Designing a minibinder against a DUF930 protein

The target is a DUF930 domain-containing protein, or possibly one domain of it.

Target sequence: MRKFLPAALSAFFLALQAFTPAFAIDANVMRQLNVLAPEERLEQRCDIEAMERIATEQKGMKPDKVIAYTFGDPEVGKNSIKASGAVFRSAGEWYKLKYKCQLKSDSLSIQSFDYRVGDKIPEEQWKKLYLYD

Starting 69-residue binder: MTKRERLLKGDESFDKPVREWLEAGGDPENGFDEFLAEALERFKDSPLTEDEIKARAFSAYRSFLAAQR

Predicted complex (target, then binder):
């Protein structure tokens, strides 16, 4: 047996375990979400997922706020939300956002999440859209 | 007034209580329940429902922590 094969298998095994998270979100955040009414919890859970996905996948973005309804009411199901008129704030700038979010039957775990970052919202529009920094 | 308009008009107002609460010595790591109680009291006479106040307070609290890194 070559020593590279045992080391490679161990690293691969540990890497797989590292990529299989024990928790989808922090337990403290989960407890805070459970204080909310079901429809509000759905929206807030999906807004958190949007911020995490954007921070991970959109270079240079650090989202700290999502509003699901700036340009229109989201379409809400039991464990699903489609926010076609959302926005997010990153580094003091606001951006248009569309997202679709489906939770699992536990109403907290993500089953699927899709989004699209839209245009930066010009600052002269912020007041009429109730946006702030 | 629609639910959306109600929520939009109130949204910025929730960030100010978070900043004030922290400046008064609130605990940003473990203080959510205390902050939530403050928000419910402060906005009790607003047009927002209790469920709406809770959700807005949660969003403001999480946004503040995210901005601090």
């Amino acid at each position: 047996m070559r020593k590279f094969l045992p080391a490679a298998l161990s690293a691969f095994f540990l890497a797989l375990q590292a990529f299989t998270p024990a928790f989808a979100i922090d337990a403290n955040v989960m407890r805070q979400l459970n204080v909310l009414a079901p429809e509000e919890r759905l929206e807030q859970r999906c807004d958190i997922e949007a911020m995490e996905r954007i921070a991970t996948e959109q270079k240079g973005m650090k989202p700290d706020k999502v509003i699901a309804y700036t340009f229109g009411d989201p379409e809400v199901g039991k464990n699903s939300i489609k926010a076609s008129g959302a926005v997010f704030r990153s580094a003091g700038e606001w951006y248009k956002l569309k997202y679709k979010c489906q939770l699992k039957s536990d109403s907290l775990s993500i089953q699927s999440f899709d989004y699209r970052v839209g245009d930066k919202i010009p600052e002269e529009q912020w007041k009429k859209l109730y946006l702030y920094d | 007034m629609t639910k959306r308009e109600r929520l939009l008009k109130g949204d910025e107002s929730f960030d100010k209580p978070v900043r004030e609460w922290l400046e008064a010595g609130g605990d940003p790591e473990n203080g959510f329940d205390e902050f939530l109680a403050e928000a419910l009291e402060r906005f009790k006479d607003s047009p927002l429902t209790e469920d709406e106040i809770k959700a807005r307070a949660f969003s403001a609290y999480r946004s503040f922590l995210a901005a601090q890194r």

The target's site includes a helical patch around Gln32, Leu33, Gln44 and Ile48, a strand bearing Asp64 and Lys65, and loops presenting Tyr69, Tyr130 and Tyr132. All structures and outcomes here are computed, not measured. Each variant mutates the template, meaning the best binder so far, and replaces it only by ranking higher.

Problem. Binder Arg4 contacts the target's Tyr69, Thr70, Gly72 and Asp73, and Glu12 rests on target Tyr132. Were the binder to carry R4S and E12M, how would it fare?

Solution. Likely on par with the template. Ser4 keeps only a hydrogen bond to target Asp73, while Met12 covers target Tyr130 and Tyr132, perhaps offsetting the loss.

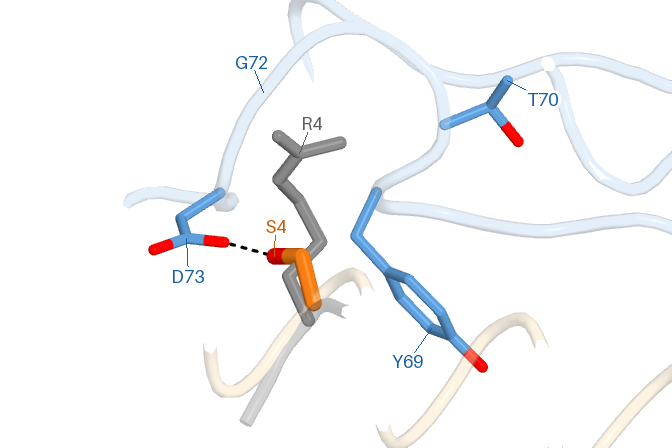
R4S beside target Tyr69, Thr70, Gly72 and Asp73, with the old side chain gray, the new orange and target residues blue. These views use one predicted model apiece and draw its polar contacts as dashes; a bond that most other predictions lack is treated as absent in the text.

Problem. E12D shortens the residue on target Tyr132, and A67I enlarges one grazing target Asp64. Does this variant bind more poorly, as a colleague thinks?

Solution. No, predicted binding is comparable. Asp12 scarcely reaches the tyrosine, while Ile67 settles against the aspartate, so the changes may cancel.

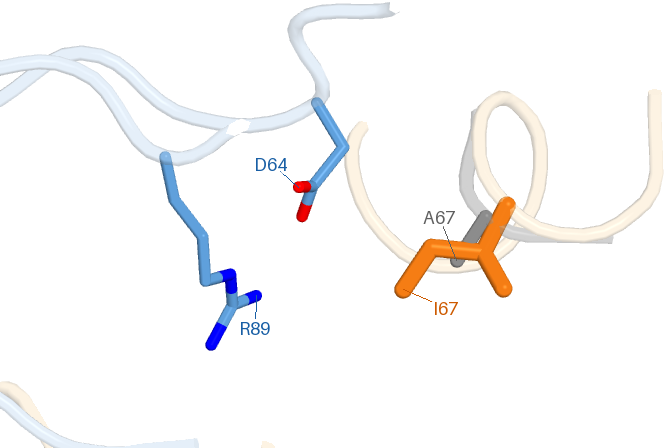
A67I near target Asp64 and Arg89.

Problem. Binder Ala60 brushes target Lys65, and Arg69 lies near the similarly charged target Lys62. Any benefit from A60L with R69P?

Solution. No predicted benefit, no harm. Leu60 only skims target Lys65 and Tyr132, and Pro69 makes no lasting contact. The repulsion at the binder's tip probably costs little.

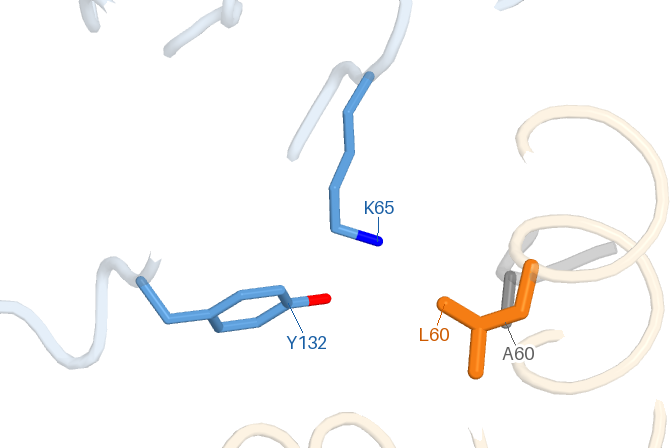
A60L near target Lys65 and Tyr132.

Problem. Binder Lys9 leans on target Tyr130, and Ala55 on target Glu40. How would K9M with A55H fare?

Solution. Likely level with the template. Met9 mostly leaves the tyrosine, while His55 hydrogen-bonds to target Glu43 and Gln44. Such bonds may merely replace ones made with water.

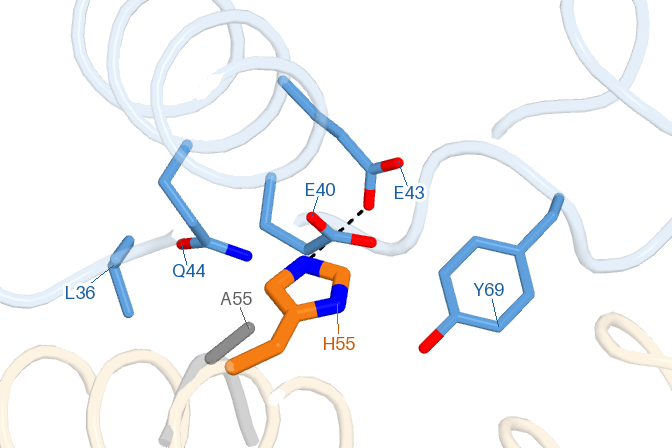
A55H among target Glu40, Glu43 and Gln44.

Problem. R4F replaces the arginine along the target's Tyr69 loop, and L8F the leucine against target Tyr69 and Tyr130. Is it true that binding suffers?

Solution. No, it is predicted to be similar. Phe4 lies against target Tyr69, Thr70, Leu129 and Tyr130, and Phe8 retains only Tyr130. Aromatic packing may compensate for the arginine's lost backbone hydrogen bond.

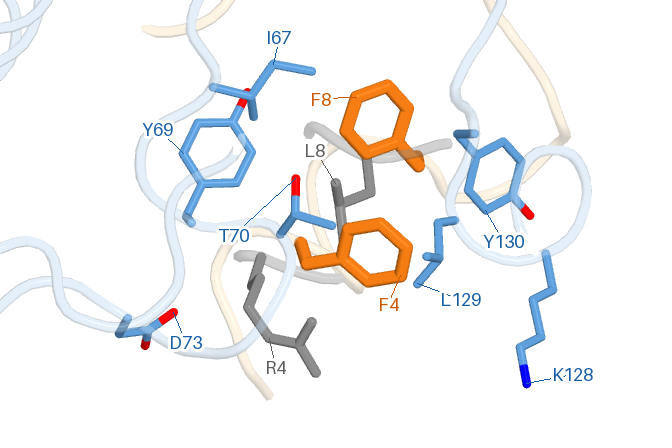
R4F and L8F near target Tyr69, Thr70, Leu129 and Tyr130.

Problem. Binder Asp11 forms a salt bridge with target Lys65 and hydrogen-bonds to target Tyr132, which Glu12 also touches. Any benefit from D11T with E12L?

Solution. Neither benefit nor harm is predicted. Thr11 bonds to target Tyr69 instead, and Leu12 stays on Tyr132, suggesting the salt bridge is replaceable.

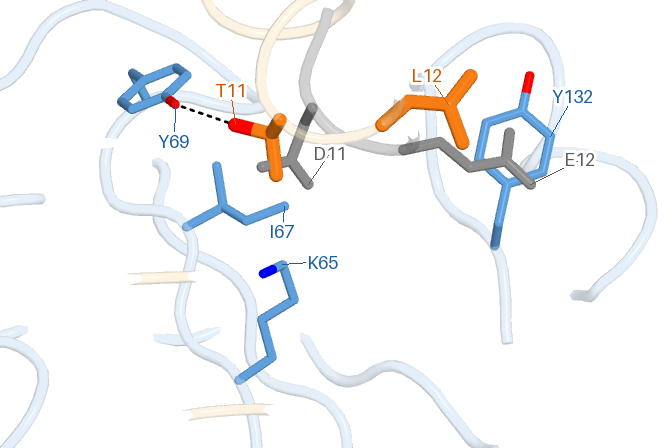
D11T and E12L near target Lys65, Tyr69 and Tyr132.

Problem. Binder Lys9 meets target Tyr130, and Phe32, in the second helix, meets target Gln32. Were the binder to carry K9D and F32Y, how would it compare?

Solution. Likely on par. Both new residues keep those partners. Charge seems unimportant at position 9, and tyrosine preserves the ring at 32.

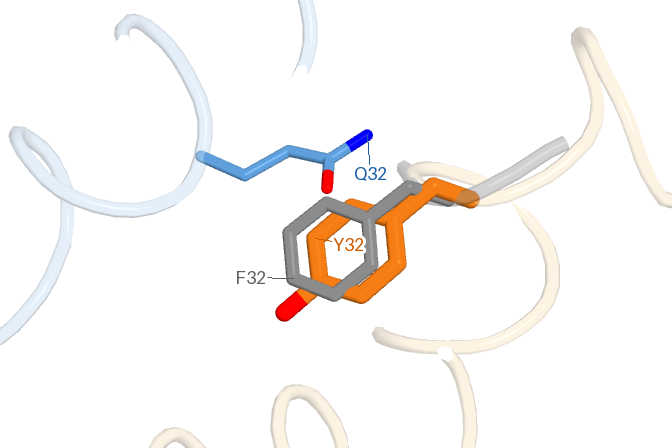
F32Y beside target Gln32.

Problem. L22V alters a first-helix residue with no stable target contact, and A67N one grazing target Asp64. A colleague expects poorer binding. Is that so?

Solution. No, stronger binding is predicted, and this variant becomes the template. Asn67 rests on Asp64 and hydrogen-bonds to it. That may help, but Val22 could also act through the binder's fold, and the pair cannot separate them.

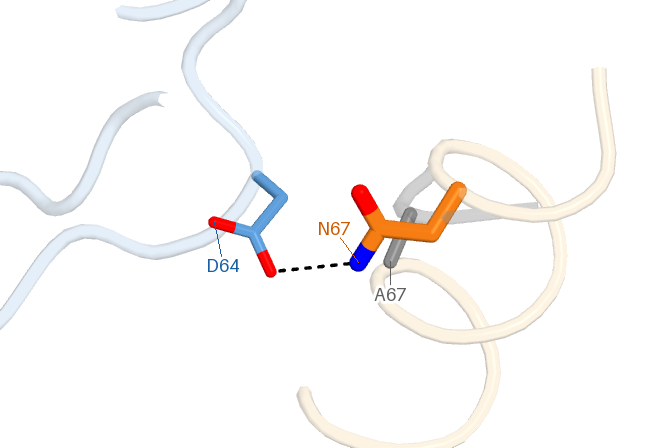
A67N beside target Asp64.

Problem. Binder Ser13 has no regular target partner, while Ser63 now hydrogen-bonds to target Asp64 and Arg89. Any benefit from S13V with S63N?

Solution. None, the pair is a predicted liability. Asn63 touches Asp64 but loses both bonds, which may need serine's short hydroxyl. Val13 stays off the target, though valine's poor fit to helices could contribute.

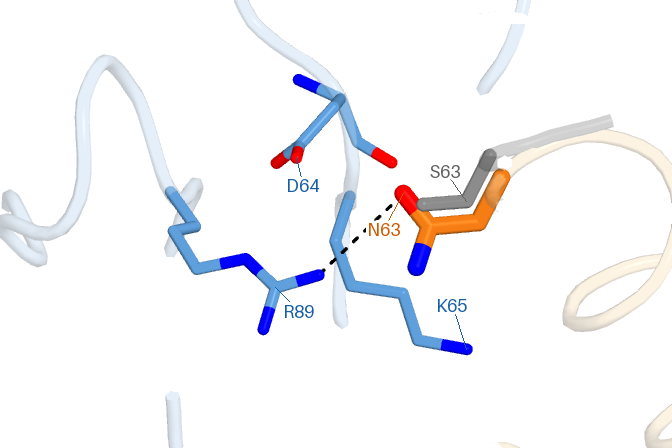
S63N near target Asp64, Lys65 and Arg89.

Problem. In this template, binder Asp15 forms salt bridges with target Lys65 and Arg89, and Lys54 skims target Val35 and Leu36. How would D15Y with K54I fare?

Solution. Likely about the same. Tyr15 lies on target Tyr132 and bonds to the backbone of target Asp133, while Ile54 meets Leu36. New packing plausibly balances lost charge pairing.

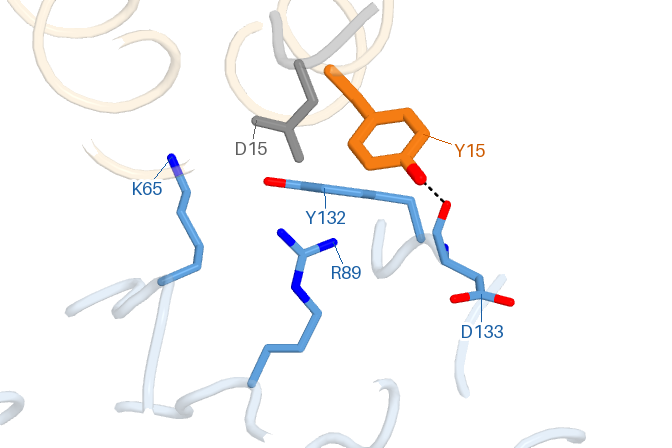
D15Y among target Lys65, Arg89, Tyr132 and Asp133.

Problem. Binder Ala55 touches target Glu40, and Phe58 nestles among target Gln32, Leu33, Leu36, Gln44 and Ile48. Does A55S with F58S weaken binding, as a colleague thinks?

Solution. Yes, the prediction agrees. Both serines hydrogen-bond to target Gln44, with further bonds from Ser55 to Glu40 and Ser58 to the Gln32 backbone. These probably cannot replace a large ring filling a partly hydrophobic patch, although neither mutation is tested alone.

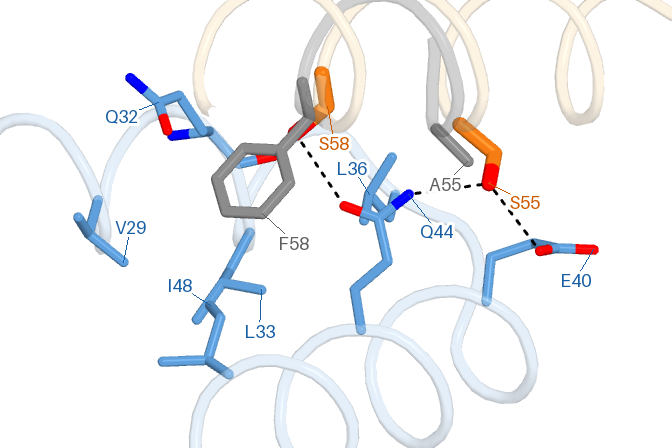
F58S and A55S among target Gln32, Leu33, Leu36, Glu40, Gln44 and Ile48.

Problem. Binder Leu8 sits against target Tyr69, Thr70 and Tyr130, and Arg56 hydrogen-bonds to that same Tyr69. Any benefit from L8Y with R56P?

Solution. No predicted gain or loss. Tyr8 keeps only Tyr130, and Pro56 loses touch with the target. Binder Arg4 sheds contacts, but binder Lys3 gains salt bridges to target Glu40 and Glu43, which may compensate. The contacts do not explain why a helical proline is tolerated.

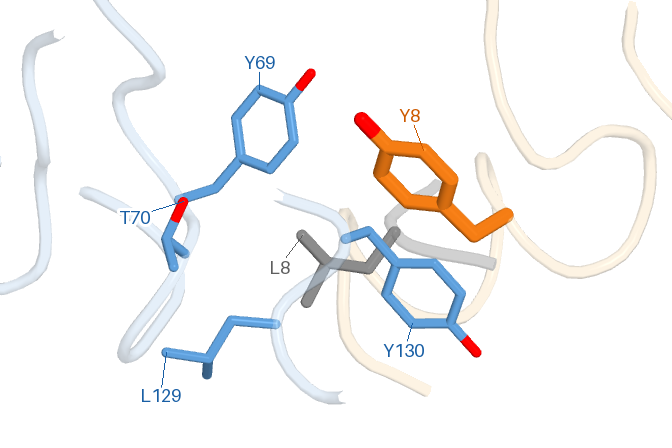
L8Y near target Tyr69, Thr70 and Tyr130.

Problem. L8W replaces the leucine against target Tyr69, Thr70 and Tyr130, and D51W an aspartate on target Ala37. How would this variant compare with the template?

Solution. Likely far worse. Trp8 touches and hydrogen-bonds to Tyr69, and Trp51 stays on Ala37, but the binder shifts and its Arg4 loses hold of target Tyr69, Thr70 and Gly72. One or both tryptophans may be too bulky for the original fit.

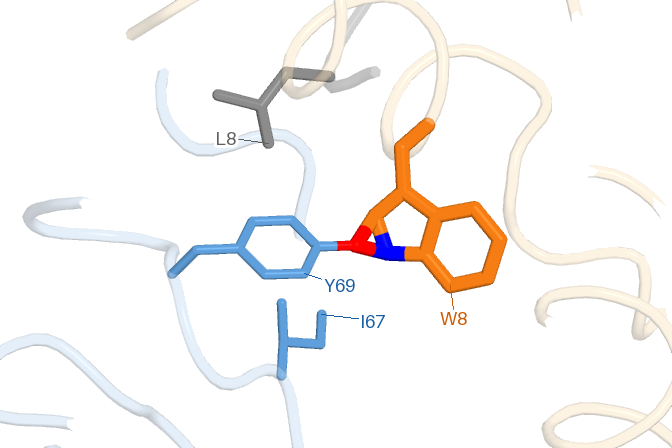
L8W near target Ile67 and Tyr69, with the old binder laid onto the new pose.

Problem. Binder Phe32 now contacts target Gln32 and Val35, and Ala60 brushes target Lys65. Is it true that F32V with A60W binds more poorly?

Solution. Yes, far more poorly by prediction. Val32 retains only Gln32, while Trp60 presses on target Lys65 and Tyr132. Losing the ring may loosen packing, or tryptophan may crowd a spot that tolerates leucine. The modest contact changes leave the size of the drop unexplained.

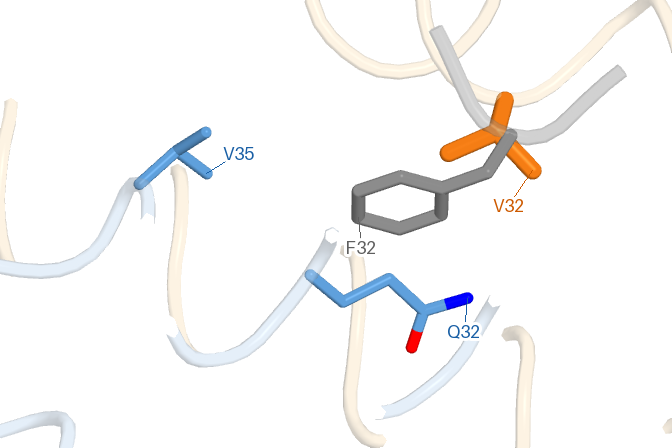
F32V beside target Gln32 and Val35.

Problem. Binder Arg56 hydrogen-bonds to target Tyr69, and Asn67 to target Asp64. Any benefit from R56L with N67A?

Solution. Yes, a predicted benefit, and this variant becomes the template. Both bonds go: Leu56 just grazes Tyr69, and Ala67 rests on Asp64. Binder Asp11, however, regains its bonds to target Lys65 and Tyr132 and meets target Ile67. Removing the arginine may free Asp11, although R56P brings no such gain and neither mutation is isolated.

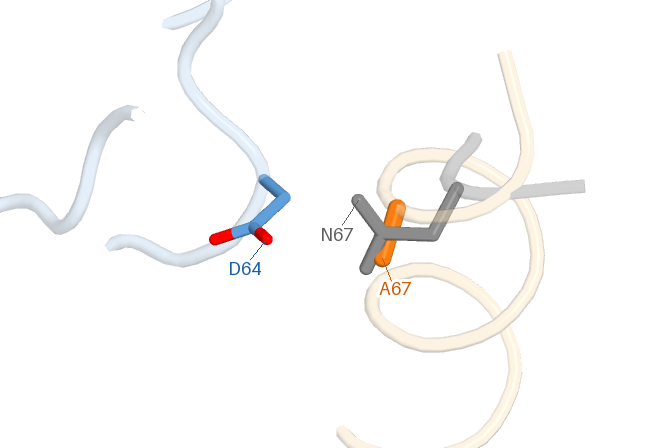
N67A beside target Asp64.

Problem. Binder Arg19, in the first helix, and Glu29, in a loop, make no persistent target contact. How would R19M with E29D fare?

Solution. Likely on par with the template. Neither replacement engages the target, which probably explains the tie.

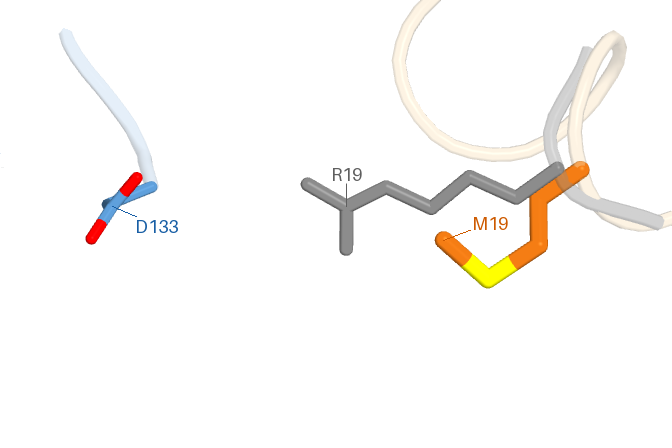
R19M with target Asp133.

Problem. Binder Tyr61 skims target Gln32, and Arg62 hydrogen-bonds to it. Does Y61R with R62H bind more poorly, as a colleague suspects?

Solution. No, modelled binding is comparable. Arg61 takes over the bond, and His62 lies against target Ile48, apparently an even exchange.

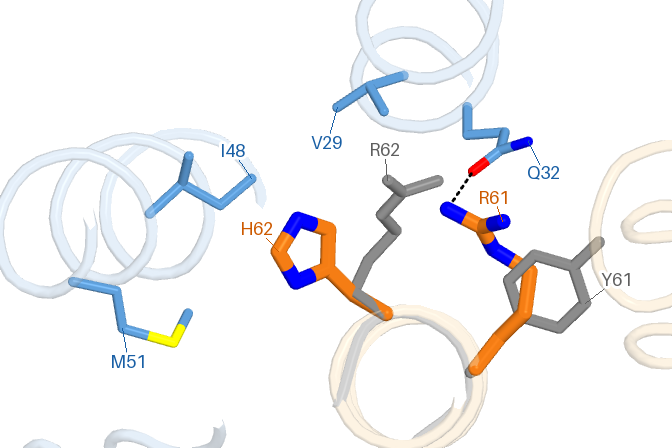
R62H and Y61R near target Val29, Gln32 and Ile48.

The best design overall is the R56L and N67A variant, which inherits L22V. With position 67 back to alanine, it differs from the start only by L22V and R56L, yet its predicted binding is far better.

Final sequence: MTKRERLLKGDESFDKPVREWVEAGGDPENGFDEFLAEALERFKDSPLTEDEIKALAFSAYRSFLAAQR

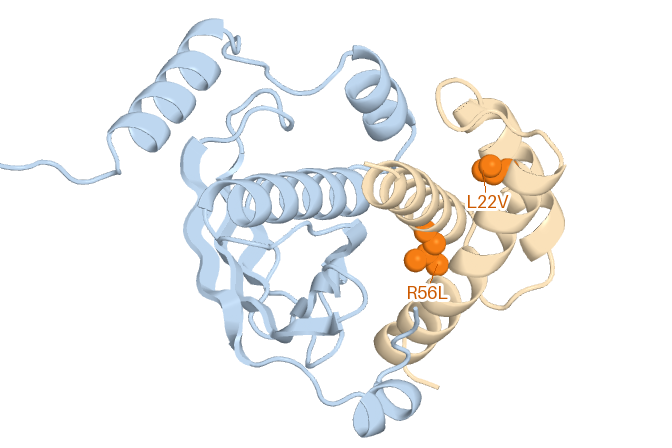
The final complex, with the target pale blue, the binder pale orange and side chains that differ from the start as orange spheres.

The predictions favor a binder whose first helix covers the target's tyrosines with Arg4, Leu7, Leu8 and Glu12, while its Asp11 pairs with target Lys65. Binder positions 4, 9, 11, 12 and 15 accept quite different side chains. The other helices appear more demanding, favoring a large hydrophobic ring at 58 against target Leu33, Leu36 and Ile48, a small hydroxyl at 63 for target Asp64 and Arg89, and an aromatic residue at 32 beside target Gln32. Valine at 22 and leucine at 56 are favored together, despite little direct contact.

Because the mutations come in pairs, the warnings do too. The predictions disfavor serines at 55 and 58, tryptophans at 8 and 51, valine at 32 with tryptophan at 60, and valine at 13 with asparagine at 63. They favor preserving the close fit of the helices over simply adding hydrogen bonds or bulk.